# A nanobody interface with a bacterial ester cyclase

The starting design was a 115-residue nanobody (VHH) directed at a bacterial ester cyclase. Both chains are numbered sequentially, without an antibody numbering scheme.

Target sequence: MAADQHEALIRAYIDEVFNGHRVKALEKYWDEDLTSHWLGMETIHGLPAWRAAMEGFFAAFPDAAYTLDDMFFAGDRGVWRGHWQATQQGDWQGIAASGRNVTWTVIIIGRFAGGKLREDWVELDRLGLFQQLGCIPTGS

Starting nanobody: EVQLVESGGGLVQTGDSLRLSCAASGSISGAYFMAWFRQAPGKQRELVARVYDDDETEYADFAKVRFTISRDTAKQTVYLQMSSLRPEDTAVYYCAVSLSGKHYWGQGTQVTVSS

The nanobody sat across neighbouring patches of the target. Its CDR1 and CDR2 met the end of a helix and the following loop, from target Glu16 to Lys24. CDR3 reached target Asn19, His21 and the stretch from Asp63 to Ala65, while framework residues rested on target Pro62, Asp63, Gln89 and Gly90.

All structures and effects on binding described here were computed by structure prediction, not measured. Each candidate was built from and compared with the reference, the best design up to that point. Mutations always refer to the nanobody.

## The CDRs around the target's Asn19–Lys24 segment

The first candidate, Y52L in CDR2, had much weaker predicted binding. Tyr52 had packed on target Arg22 and hydrogen-bonded to the backbone of Gly20. Leucine offers neither a flat ring nor a hydroxyl, which may explain why the complex could no longer be placed with confidence.

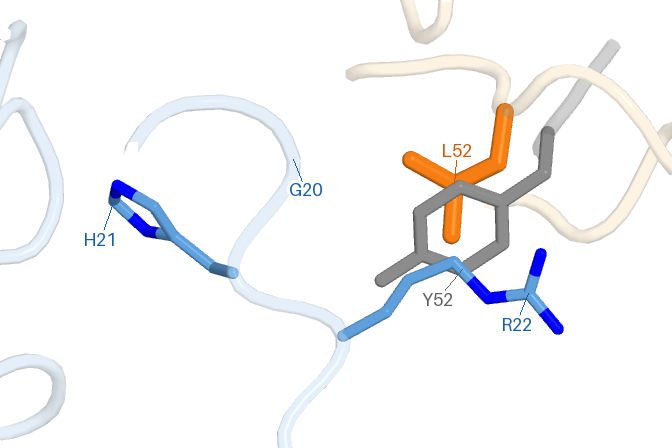
Y52L beside target Gly20, His21 and Arg22, with the old side chain gray, the new one orange and target residues blue, as in all close-ups. Each close-up shows one of several predicted models, with close polar atoms joined by dashes; the description keeps to bonds found in a majority of the models.

With G101H/H103M in CDR3, predicted affinity decreased. Gly101 had only grazed the target, whereas His103 had hydrogen-bonded to the backbone of target Asn19, Asp63 and Ala64 and packed on His21 and Ala65. Methionine cannot readily replace those bonds, but no reliable pose emerged and the two effects could not be separated.

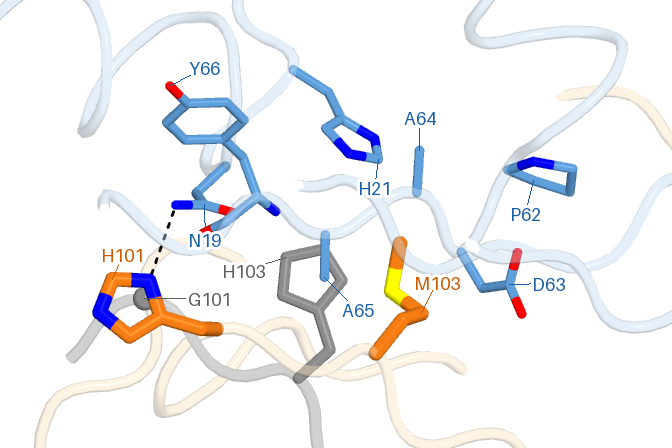
G101H/H103M near target Asn19, His21 and Pro62 to Tyr66.

F33L in CDR1 was predicted to be harmless but no improvement, so it was not kept. Leucine retained the phenylalanine's packing on target Gly20 and added Asn19. The pose shifted, however: nanobody Arg50 gained a hydrogen bond to target His21, while Phe37 left target Pro62 and His103 lost its bond to Asn19. These changes apparently cancelled out.

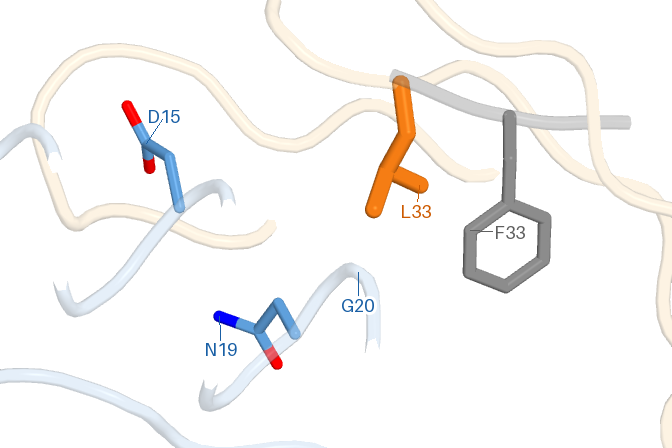
F33L with target Asp15, Asn19 and Gly20.

E56V in CDR2 brought a predicted loss. Glu56 had formed salt bridges with target Arg22 and Lys24, and the valine variant had no dependable pose. A hydrophobic side chain probably left these positive charges poorly compensated.

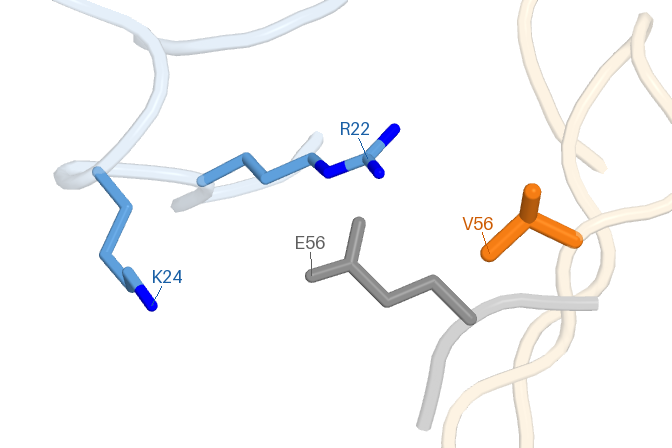
E56V facing target Arg22 and Lys24.

Predicted binding was stronger with E56D/S98R, which became the reference. The shorter Asp56 preserved both salt bridges. In CDR3, Ser98 had bonded only to the backbone of target Asn19; arginine kept that bond, added others to the Asn19 side chain and the Asp63 and Ala64 backbone, and packed on Ala65. Its long reach and multiple hydrogen-bond donors suit exposed backbone carbonyls, although neither mutation was tested alone. Nanobody His103 gave up Asn19 and His21 and packed on Asp63, while Thr57 gained a backbone hydrogen bond to target Lys24.

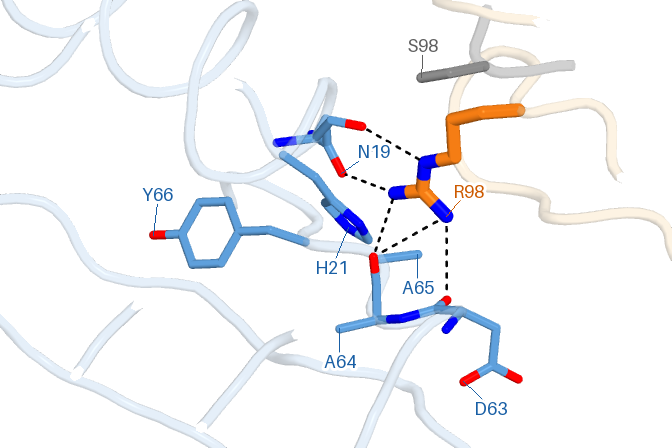
S98R among target Asn19, His21 and Asp63 to Tyr66.

## The aromatic contacts and the Pro62–Asp63 loop

F33P/Y52F caused a large predicted loss. In the reference, Phe33 lay on target Gly20 and His21, and Tyr52 on Arg22. The candidate's pose was uncertain. Proline may have distorted CDR1, or the tyrosine hydroxyl may have mattered.

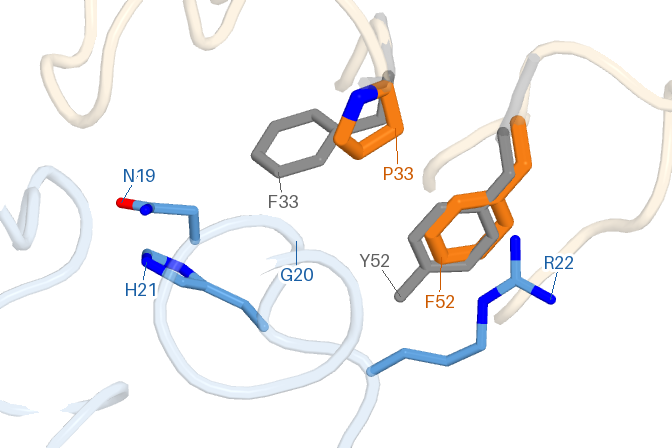
F33P/Y52F laid onto the earlier design's pose, with target Asn19 to Arg22.

Predicted affinity also fell sharply with H103N, in CDR3. His103 had been packing on target Asp63, and the variant yielded no trustworthy arrangement. Asparagine can mimic some of histidine's hydrogen bonding but lacks its ring, suggesting that packing surface mattered here.

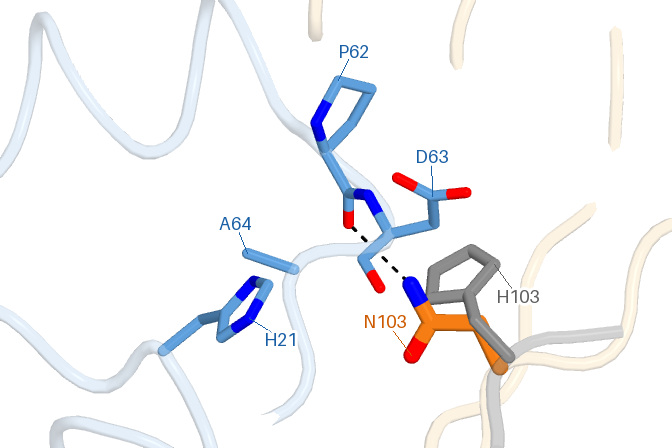
H103N near target His21 and Pro62 to Ala64.

R50K in CDR2 was predicted to be helpful and was carried forward. Arg50 had scarcely reached target His21, whereas lysine hydrogen-bonded to its backbone. With the charge unchanged, the smaller amino group presumably fitted the available space better.

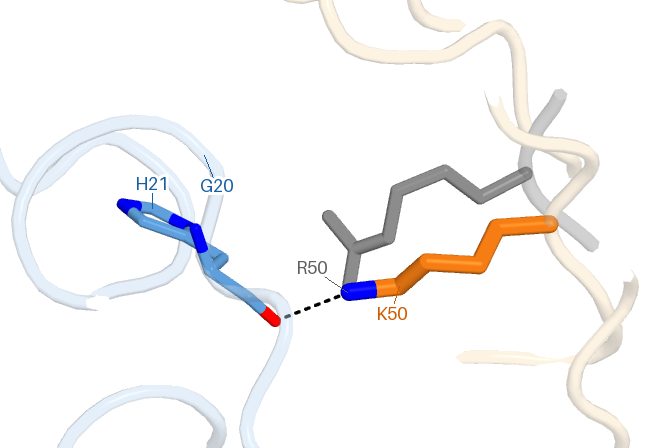
R50K beside target Gly20 and His21.

Y32T in CDR1 made predicted binding much weaker. Tyr32 had by then come to hydrogen-bond to target Asp15 and to lie across Asp15, Asn19 and Gly20. No convincing pose was found with threonine, which has a hydroxyl but is probably too short to span this end of the helix.

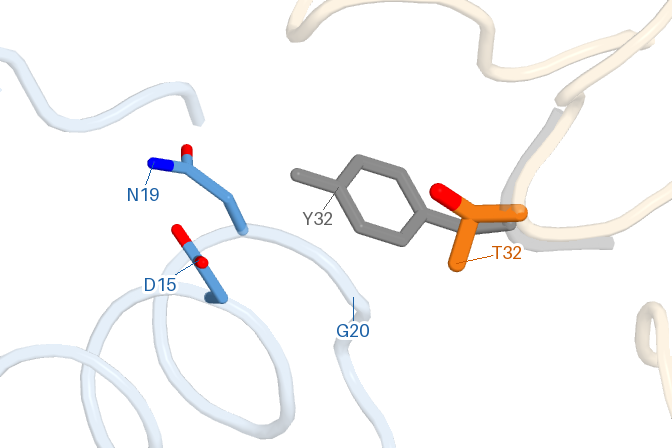
Y32T with target Asp15, Asn19 and Gly20.

H103F gave a predicted gain and entered the reference. His103 had packed on target Asp63 and hydrogen-bonded to the Pro62 backbone; phenylalanine gave up the bond and packed on both residues. Nanobody Arg98 also lost its bond to the Asp63 backbone. Together with H103N, this suggested that a ring against the proline was worth more than polar contacts at this position.

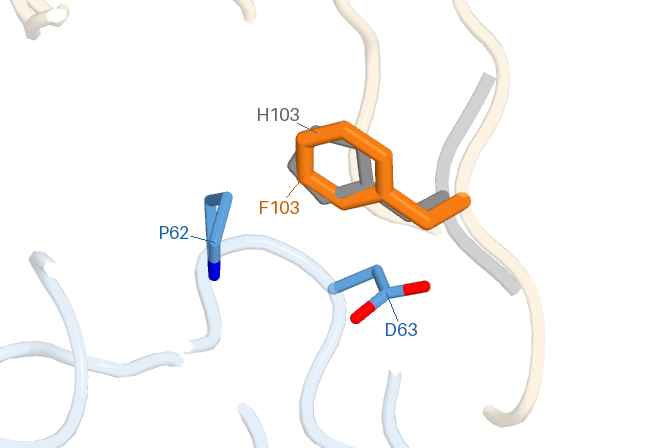
H103F against target Pro62 and Asp63.

## The surroundings of Arg22 and the edge of CDR3

For Y52W/D54Q, both in CDR2, predicted affinity decreased greatly. Tryptophan kept the tyrosine's packing on target Arg22, added His21 and bonded to the Gly20 backbone. Gln54, however, made no stable contact where Asp54 had formed a salt bridge with Arg22. The lost charge was a plausible cause, though the bulkier ring could also have contributed.

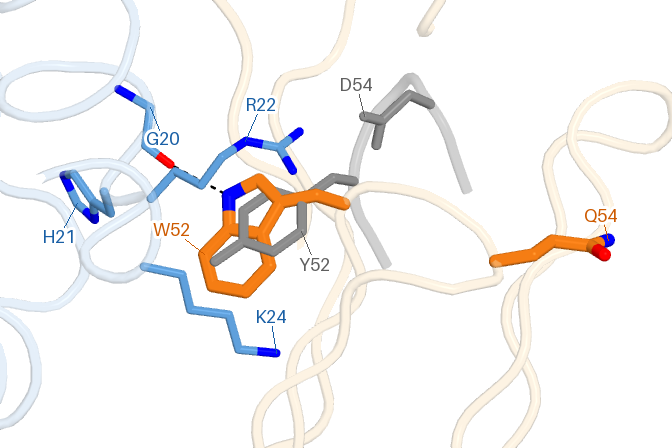
Y52W/D54Q with target Gly20, His21, Arg22 and Lys24.

D53E/G101Y left predicted binding essentially unchanged and was not adopted. In CDR2, Glu53 maintained the aspartate's salt bridge with target Arg22. In CDR3, tyrosine packed on target Tyr66, where glycine had only brushed Ala65. The added contact brought no evident benefit.

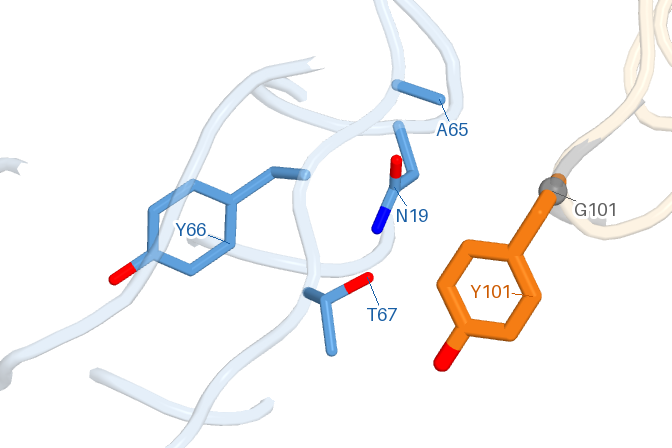
G101Y near target Asn19, Ala65, Tyr66 and Thr67.

Y32F/D54N was predicted to be very harmful. These small changes removed the hydroxyl that bonded to target Asp15 and the charge that paired with Arg22. The pose became unreliable, and either loss could have been responsible.

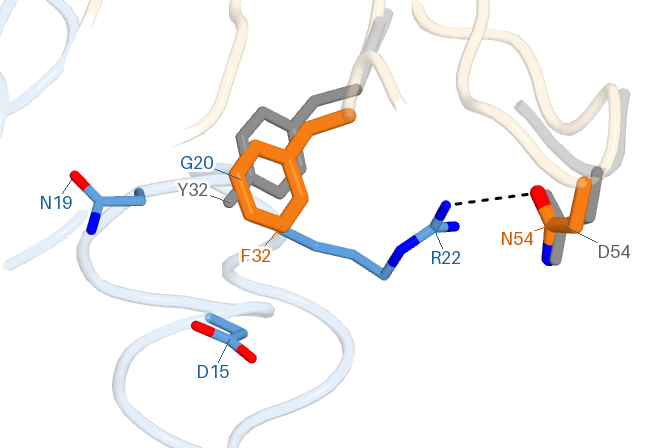
Y32F/D54N with target Asp15, Asn19, Gly20 and Arg22.

Predicted affinity increased with F33Y/D53Q, which became the new reference. Tyr33 kept the packing on target Gly20 and His21 and added a hydrogen bond to His21, on which nanobody Arg98 now packed as well. Gln53 lost the salt bridge to target Arg22 and found no lasting replacement. The new hydroxyl may have outweighed that loss, or Asp54 and Asp56 may already have satisfied Arg22; the pair did not settle this.

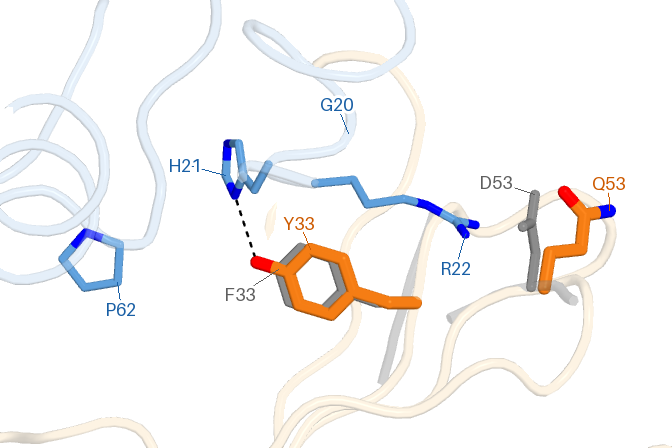
F33Y/D53Q with target Gly20, His21, Arg22 and Pro62.

Y52L/D54N produced far weaker predicted binding. It removed both the ring lying on target Arg22 and a salt bridge to it, and no pose could be trusted. Since Y52L alone had been strongly unfavorable in the starting design, this revealed little about Asp54.

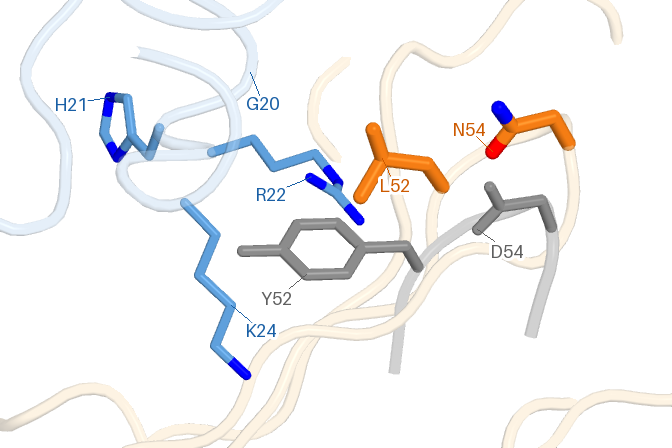
Y52L/D54N near target Gly20, His21, Arg22 and Lys24.

A large predicted loss followed Y33V/F103N. Val33 still touched target Gly20 but no longer His21, and Asn103 exchanged packing on Pro62 and Asp63 for a hydrogen bond to the Asp63 backbone. Nanobody Tyr32 also slipped off target Asn19 and Gly20. A new salt bridge from nanobody Glu58 to target Lys24 evidently did not compensate for the reduced packing.

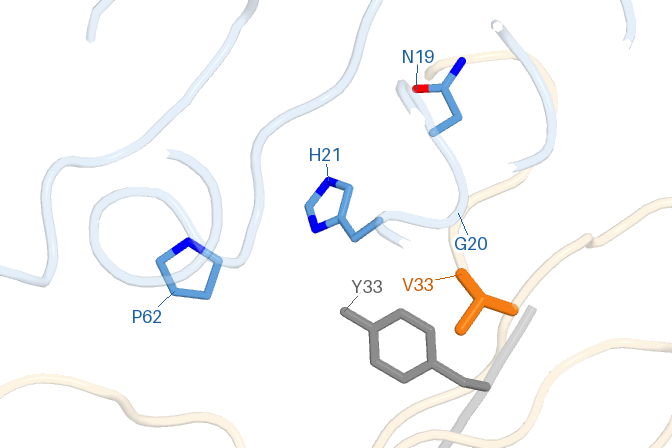
Y33V with target Asn19, Gly20, His21 and Pro62.

G101I made no appreciable difference to predicted affinity and was not retained. Where glycine had skimmed target Ala65, isoleucine only skimmed Asn19, Ala65 and Tyr66, although nanobody Arg98 regained its bond to the Asp63 backbone. Position 101 appeared to be peripheral.

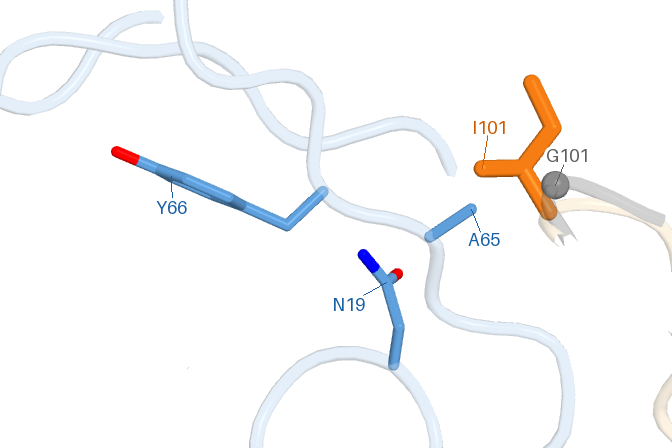
G101I near target Asn19, Ala65 and Tyr66.

## The interface as a whole

The best design carried F33Y/R50K/D53Q/E56D/S98R/H103F. Its predicted binding was much stronger than that of the starting nanobody, and its interface was modelled with confidence.

Final nanobody: EVQLVESGGGLVQTGDSLRLSCAASGSISGAYYMAWFRQAPGKQRELVAKVYQDDDTEYADFAKVRFTISRDTAKQTVYLQMSSLRPEDTAVYYCAVRLSGKFYWGQGTQVTVSS

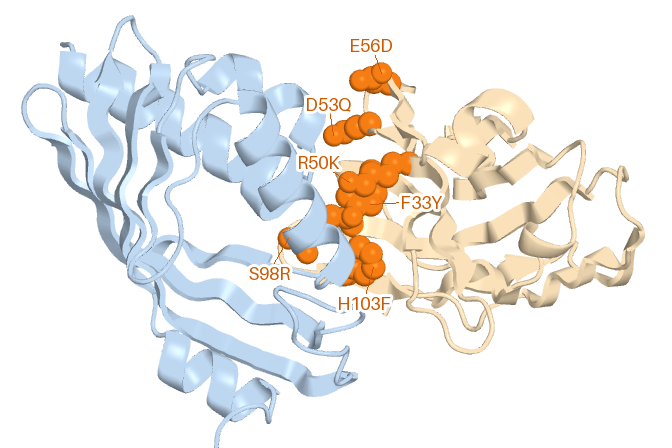
The final complex, with the target pale blue, the nanobody pale orange and side chains that differ from the start as orange spheres.

The predictions favored aromatic rings over the target's helix end and loops: Tyr32 on Asp15, Asn19 and Gly20, Tyr33 on Gly20 and His21, Tyr52 on Arg22, and Phe103 on Pro62 and Asp63. Framework residues Phe37 and Trp105 completed the packing around target Pro62. The favored polar partners were Asp54 and Asp56 for the basic patch of target Arg22 and Lys24, Lys50 for the His21 backbone, and Arg98 bridging Asn19 and Ala64. Support for Tyr33, Asp54, Asp56 and Arg98 specifically came from paired mutations and was less direct.

Positions 53 and 101 appeared more permissive, and leucine was tolerated at 33 in the starting design. The predictions argued against replacing Tyr32 or Tyr52, placing asparagine at 103, or removing the negative charge at 56 and probably at 54.